Researcher: The target is Holliday junction resolvase: MEIIIKGLPKHSLNEIYAGKHWSKRKRIKDEYKLIIRSQFKKWLPKDKCYSVSYEFNFKRSPLDVSNTVYMLKLIEDVIFEDDSYKIVQELNIKSKKSKEDFVKINIKELNN

The starting minibinder is: MSDKEHTLTLRAVKGDDSVTTTFADMKDGSITFSAIRKGSKYITTDDFYDIILEFAEQFKEFRKANQ

Predicted complex (target, then binder):
């Protein structure tokens, strides 16, 4: 399954944790949920394991690897929801400069 | 031959569980990484992402030291 998400804002870990904003993390999560769910309507089965591949495309400078992991975690909280039994087993990530800002996501169901 | 400039593989083990993460920067300026999780008894899903994030910081230091 391939998903293309546009319009995700970039956020720095340092910016979020620089002693300012206990509620800012919630606002960022809610923002991601709104943007992603406007473009991806499906709900994945919760009793499955997944291999997920991300292609992050940045019009300007790509985020560093740590901030890319943070952005990835925000996306996964929306798509896979906070379920104690949901398991992403494999991740493959590419981050590059491109003409537009978007994230391409490929989701593969794994058999146990 | 290789399109990779820097590669670093890091592994964390807790009991029979493990997380293996490989980072690479590429000659075309892109960055890739993969993470594979084995087991879930001692390394939770939250631990999995926290480990990847810690390893990402270590890759950044490795790249900086090897420029």
């Amino acid at each position: 399954m391939e998903i293309i998400i546009k319009g995700l804002p970039k956020h720095s870990l340092n910016e979020i944790y620089a002693g300012k904003h206990w509620s800012k993390r919630k606002r960022i999560k809610d923002e991601y949920k709104l943007i992603i769910r406007s473009q991806f309507k499906k709900w994945l089965p919760k009793d499955k394991c997944y291999s997920v591949s991300y292609e992050f495309n940045f019009k300007r400078s790509p985020l560093d690897v740590s901030n890319t992991v943070y952005m990835l975690k925000l996306i996964e909280d929306v798509i896979f929801e906070d379920d104690s039994y949901k398991i992403v087993q494999e991740l493959n990530i590419k981050s590059k400069k491109s003409k537009e800002d978007f994230v391409k996501i490929n989701i593969k169901e794994l058999n146990n | 031959m290789s399109d990779k400039e820097h590669t670093l593989t890091l592994r964390a083990v807790k009991g029979d569980d493990s997380v293996t993460t490989t980072f690479a920067d590429m000659k075309d300026g892109s960055i890739t990484f993969s993470a594979i999780r084995k087991g879930s008894k001692y390394i939770t899903t939250d631990d999995f992402y926290d480990i990847i994030l810690e390893f990402a910081e270590q890759f950044k230091e490795f790249r900086k030291a090897n420029q």

Every structure and outcome here is predicted, with no measurements behind it.

How would you class binder mutations Phe33Leu/Thr45Gln: stronger, weaker or unchanged? Strand residue Phe33 rests on target Val65, Val69 and Ile93, while helix residue Thr45 grazes Lys86.

Modeller: Weaker, as predicted against the starting design, our reference. Leu33 loses target Val69, while Gln45 hydrogen-bonds to Val88's backbone. Thinner hydrophobic packing may contribute, but neither mutation is isolated.

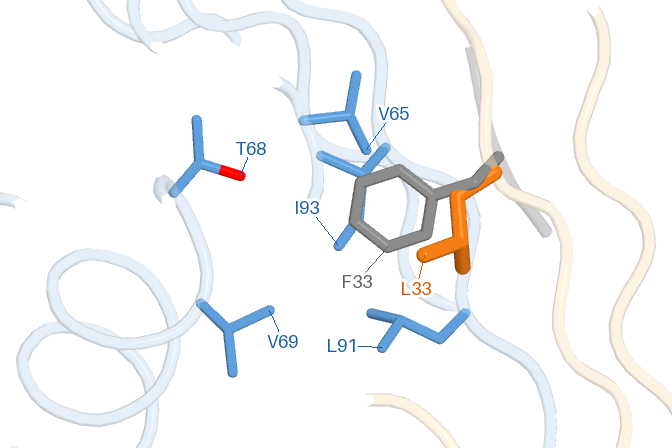
Phe33Leu near target Val65, Val69 and Ile93, with the old side chain gray, the new orange and the target blue. In every panel, a dashed line is a polar contact in that particular model; some don't hold up in repeat predictions, and the text doesn't count them.

Researcher: Is Phe33Met/Ser34Val/Leu53Glu/Glu57Ala a stronger binder? Besides Phe33's contacts, Ser34 brushes target Leu91 and Asn92, Leu53 meets Ser66 and Val69, and Glu57 hydrogen-bonds to Ser66.

Modeller: No, it is predicted to be weaker, with no reliable placement. Glu53's charge beside hydrophobic target Val69 is one possible cause.

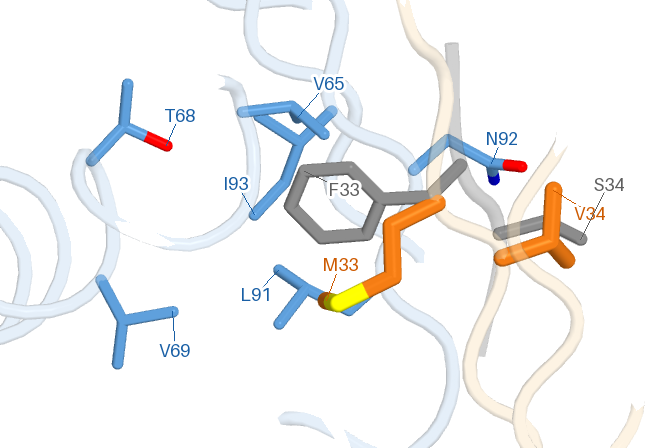
Phe33Met/Ser34Val near target Val65, Val69, Asn92 and Ile93.

Researcher: Does Ser34Thr/Phe48Arg weaken or strengthen the grip? Ser34 is marginal, and helix residue Phe48 lies against target Leu91.

Modeller: It greatly weakens the predicted grip, leaving the pose uncertain. Arginine probably suits that hydrophobic site poorly.

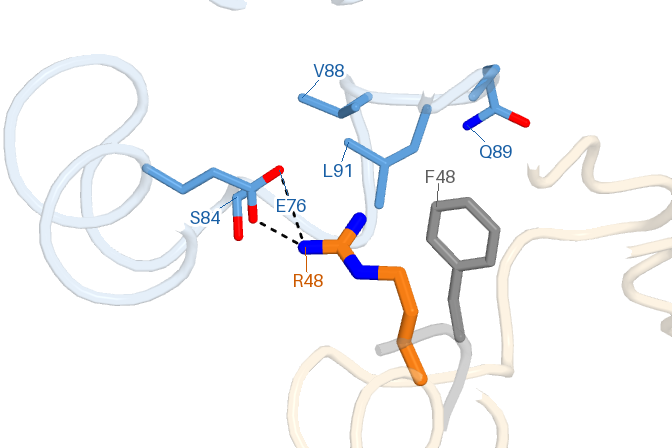
Phe48Arg near target Val88 and Leu91.

Researcher: Which way does Ile36Leu/Phe48Leu/Leu53Tyr/Ala56Tyr move binding? Ile36 skims target Gln89, Phe48 covers Leu91, Leu53 meets Ser66 and Val69, and Ala56 touches Val65 and Ser66.

Modeller: Sharply downward in the prediction, without a trustworthy pose. The tyrosines may crowd the target's helix, while Leu48 offers less surface than phenylalanine.

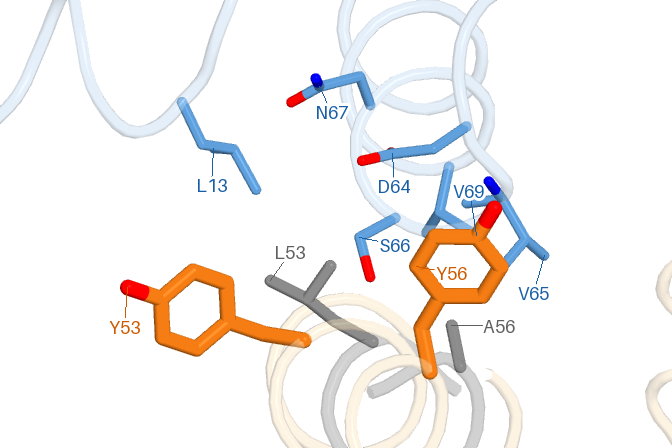
Leu53Tyr/Ala56Tyr laid onto the earlier design's pose, near target Val65, Ser66 and Val69.

Researcher: Does Ser34His/Thr45Gln make the binder stickier? Ser34 only grazes target Leu91 and Asn92, and Thr45 Lys86.

Modeller: Yes, it is predicted to be stickier and becomes the reference. His34 hydrogen-bonds to target Glu90 and rests on Asn92, while Gln45 bonds to the backbone of Ile87 and Val88. Longer polar side chains seem to bridge gaps, though Gln45 also appeared in a losing design.

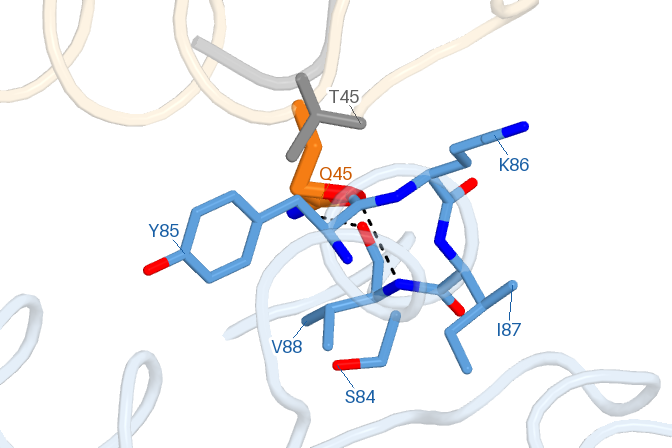
Thr45Gln near target Ile87 and Val88.

Researcher: What is your verdict on Arg37Met/Ala56Gly? Arg37 hydrogen-bonds to target Tyr85's backbone and lies along Lys86 and Gln89; Ala56 touches Val65 and Ser66.

Modeller: Favourable: predicted binding rises, and both mutations carry forward. Met37 loses the Tyr85 bond but keeps the packing, and Gly56 hardly reaches the target. Removing positive charge near target Lys86 might help, but the contacts offer no clear explanation.

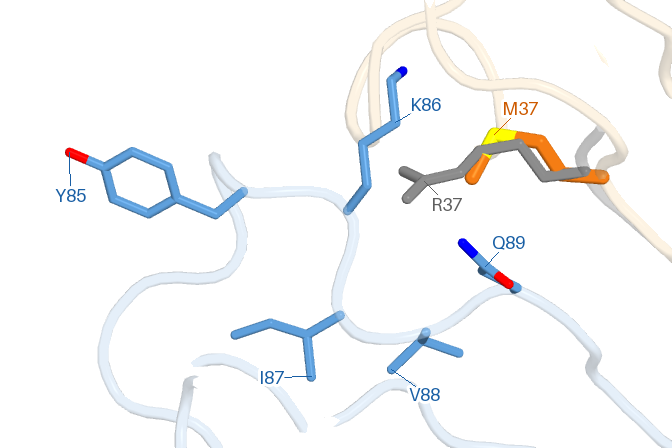
Arg37Met near target Tyr85, Lys86 and Gln89.

Researcher: Is Thr7Lys/Ile31Gln/Phe33Leu/Lys38Asp stronger, weaker or unchanged? Thr7 and Lys38 lack steady contacts, Ile31 pairs backbones with target Ser95, and Phe33 covers Val65, Thr68 and Ile93.

Modeller: Stronger, by prediction, making this the new reference. Gln31 keeps the pairing and adds hydrogen bonds to target Asp64 and Val65's backbone, plausibly tying the binder's strand to the target's helix. Leu33 retains Val65 and Ile93, while Lys7 and Asp38 stay clear. Leu33 featured in an earlier loss, so its value may depend on its neighbours.

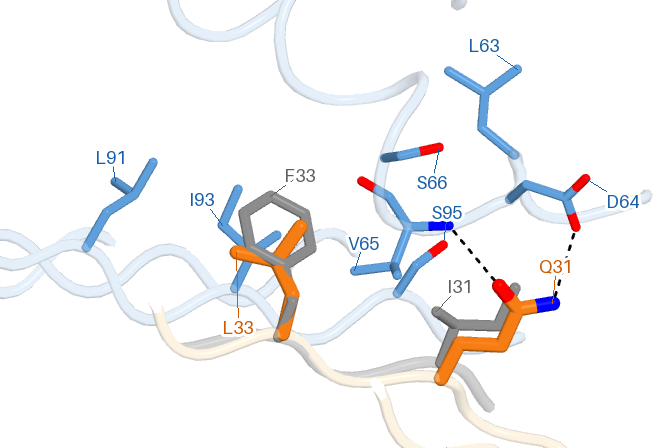
Phe33Leu/Ile31Gln near target Asp64, Val65, Ile93 and Ser95.

Researcher: Is Met37Ile/Ser40Asp a stronger binder? Met37 packs and pairs backbones with target Gln89, while loop residue Ser40 has no stable partner.

Modeller: No, predicted binding is similar, so the reference stays. Ile37 preserves those contacts, suggesting some freedom of side chain here. Asp40 adds a backbone hydrogen bond to target Lys86 without net gain.

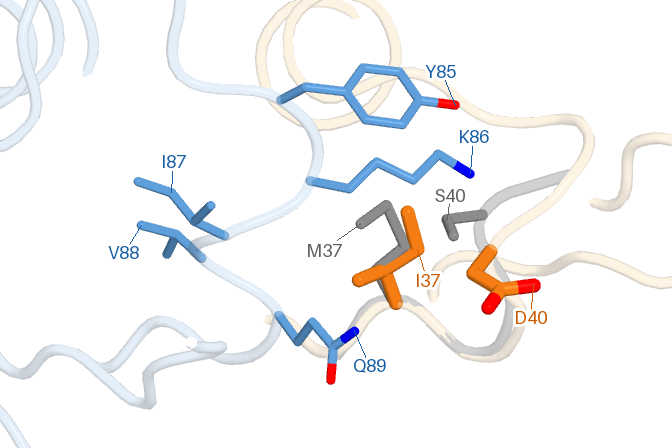
Met37Ile/Ser40Asp near target Lys86 and Gln89.

Researcher: Does Met37Val/Gly56Gln loosen or tighten the grip? Met37 lies against target Gln89, and Gly56 just brushes Ser66.

Modeller: It loosens the modelled grip greatly. Val37 keeps Gln89 and Gln56 hydrogen-bonds to Ser66, but binder Lys60 loses target Asp64 and Asn67. Since isoleucine was tolerated at 37, I suspect the bulk at 56.

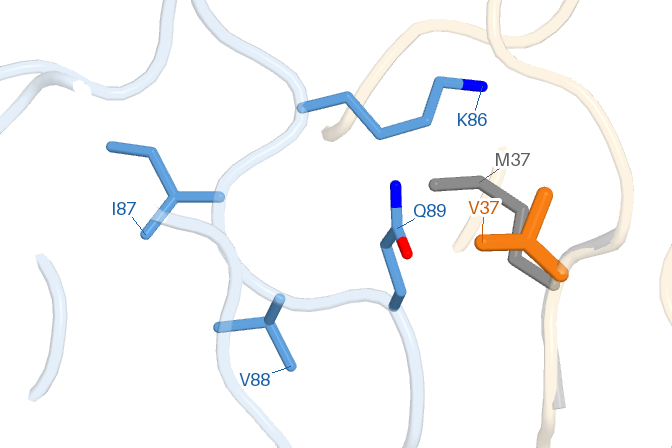
Met37Val near target Lys86 and Gln89.

Researcher: Where does Met1Gln/His34Asn move binding? Met1 has no lasting contact; His34 engages target Glu90 and Asn92.

Modeller: Predicted binding stays about level, and the reference stands. Asn34 hydrogen-bonds to target Asn92 instead of Glu90, so one polar link may replace another.

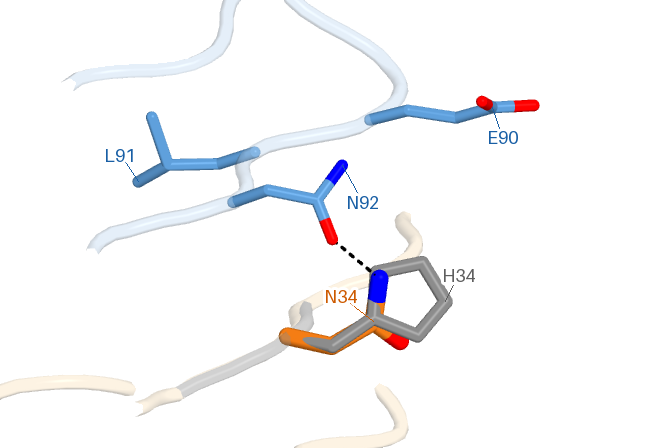
His34Asn near target Glu90 and Asn92.

Researcher: Does Ala35Lys/Phe48Tyr make it stickier? Ala35 pairs backbones with target Leu91, and Phe48 covers Val88 and Leu91.

Modeller: No, it is computed to be far less sticky. Lys35 reaches target Leu91 and Val88's backbone, but Tyr48 nearly loses contact and binder Gln45 releases Val88. Added bulk and polarity probably disrupt this hydrophobic patch.

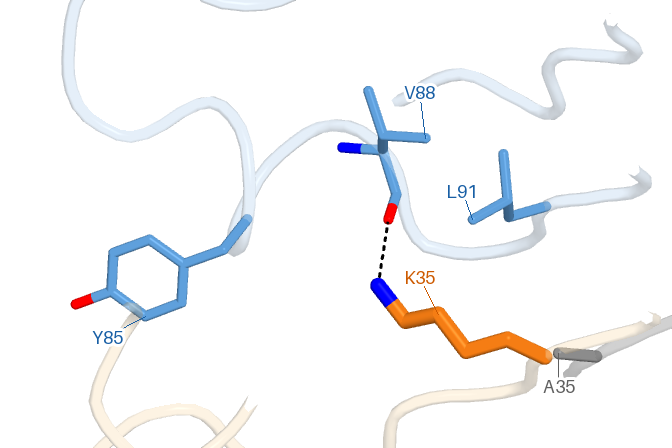
Ala35Lys near target Val88 and Leu91.

Researcher: What is your verdict on Leu33Glu/Tyr49Thr/Leu53Val/Lys60Asn? Leu33 meets target Val65 and Ile93; Tyr49 spans Val69, Leu72, Lys73 and Glu76; Leu53 covers Val69 and Tyr70; Lys60 engages Asp64 and Asn67.

Modeller: Very unfavourable; predicted binding plunges. Glu33 puts charge against hydrophobic residues, Thr49 keeps only target Lys73, Val53 trades Tyr70 for Leu13, and Asn60 gives up the Asp64 salt bridge. Any of these could contribute.

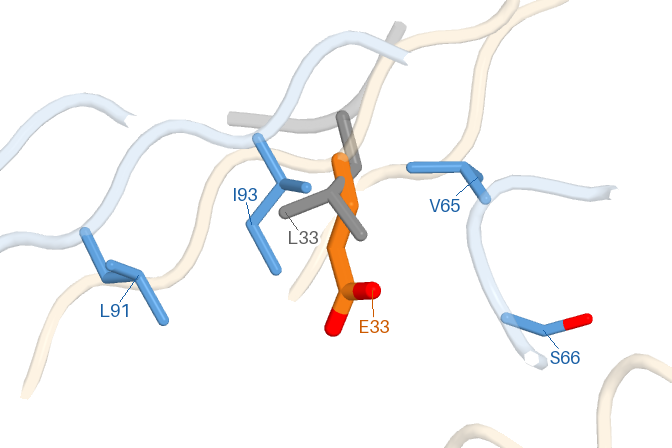
Leu33Glu near target Val65 and Ile93.

Researcher: Is Thr32Pro/Ser40Ala stronger, weaker or unchanged? Thr32 leans on target Lys94, and Ser40 makes no steady contact.

Modeller: Weaker, the prediction says. Ala40 reaches target Lys86, but Pro32 loses Lys94, and binder Gln31 no longer pairs with Ser95. Proline lacks a backbone amide hydrogen and likely distorts the strand.

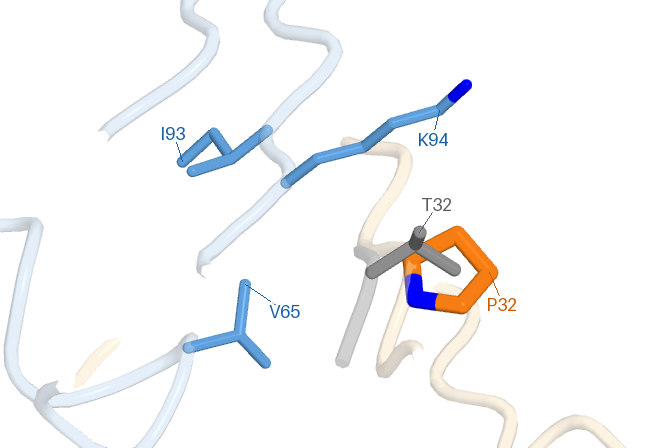
Thr32Pro near target Ile93 and Lys94.

Researcher: Does Ser30Ile/Leu53Val bind more strongly? Ser30 sits against target Lys94 and Lys96, and Leu53 against Val69 and Tyr70.

Modeller: No, it is predicted to be much weaker, and its position is unresolved. Isoleucine may fit poorly beside the lysines, or valine may underfill the helix contact.

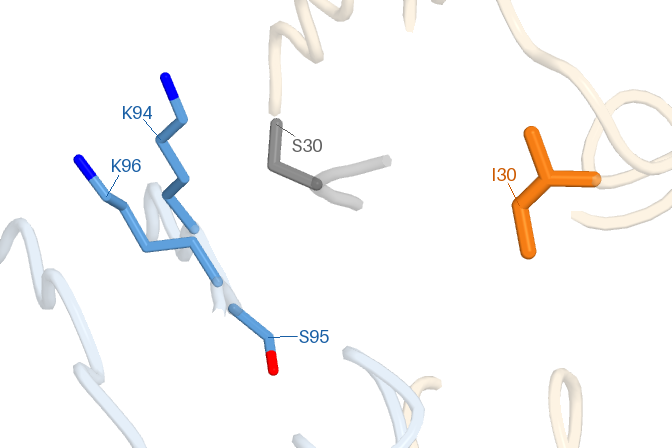
Ser30Ile laid onto the earlier design's pose, near target Lys94 and Lys96.

Researcher: Does Gln31Arg/Leu33Phe/Leu53Phe/Lys60Trp weaken or strengthen the grip? Gln31 bonds to target Asp64 and Val65, Leu33 meets Val65 and Ile93, Leu53 covers Val69 and Tyr70, and Lys60 engages Asp64 and Asn67.

Modeller: It weakens the predicted grip. Arg31 forms a salt bridge with target Asp64 but loses Val65, and Trp60 scarcely reaches Asp64. Phe33 adds Val69 and Leu91, while Phe53 shifts to Leu13, Tyr17 and Ser66. The extra aromatic packing apparently cannot offset what is lost.

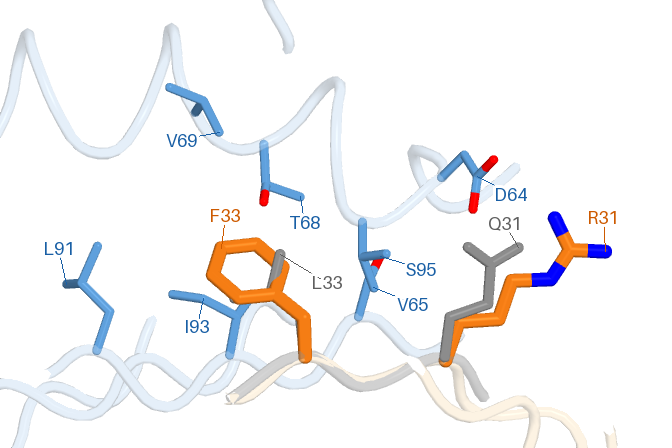
Leu33Phe/Gln31Arg near target Asp64, Val65, Val69 and Leu91.

Researcher: Which way does Ala35Tyr/Ile36Gln move binding? Ala35 pairs with target Leu91's backbone, and Ile36 rests on Glu90.

Modeller: Steeply downward, as modelled. Tyr35 presses on target Leu91, Gln36 only skims Glu90, and binder Gln45 again releases Val88. As with lysine, position 35 seems short of room.

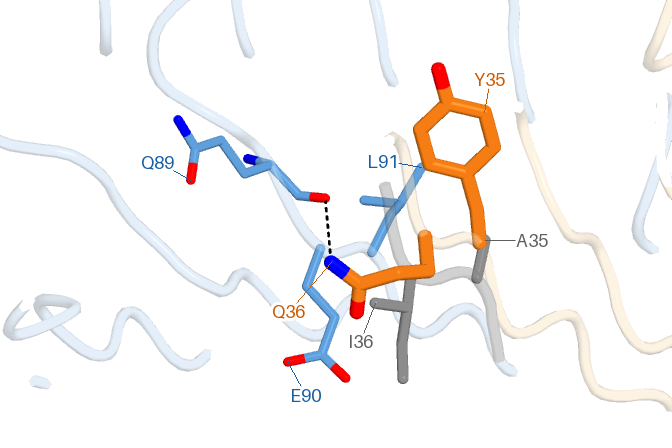
Ala35Tyr/Ile36Gln near target Gln89, Glu90 and Leu91.

Researcher: Which design is best overall, and what does this target want?

Modeller: The best carries Thr7Lys/Ile31Gln/Phe33Leu/Ser34His/Arg37Met/Lys38Asp/Thr45Gln/Ala56Gly. It is predicted to bind far better than the start, with a confidently modelled interface: MSDKEHKLTLRAVKGDDSVTTTFADMKDGSQTLHAIMDGSKYITQDDFYDIILEFGEQFKEFRKANQ

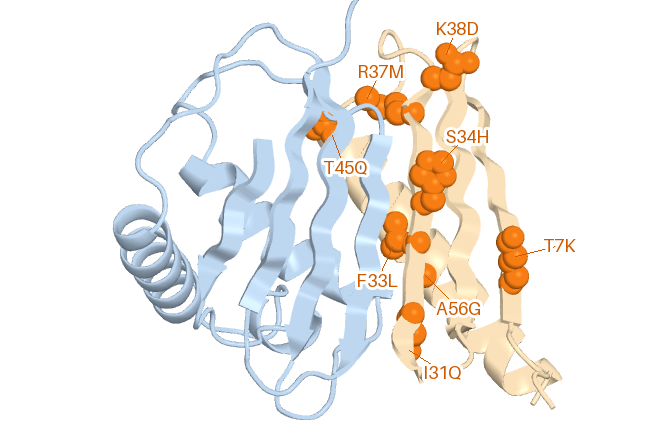
The final complex, with the target pale blue, the binder pale orange and side chains differing from the start as orange spheres.

The predictions favour a binder strand whose positions 31, 33, 35 and 37 pair backbones with target Ser95, Ile93, Leu91 and Gln89. Hydrophobic Leu33, Phe48 and Leu53, together with Tyr49, cover the target's nonpolar strand and helix surface. Around them, Gln31 and Lys60 engage target Asp64, Gln45 reaches Val88's backbone, and histidine or asparagine at 34 supplies a hydrogen bond. Position 37 accepts methionine or isoleucine.

Because the mutations came in groups, individual effects remain inferences. Still, the predictions favour keeping 35 and 56 small, and avoiding proline in the pairing strand, charge at 33, 48 or 53, and replacement of Phe48, Leu53 or Lys60.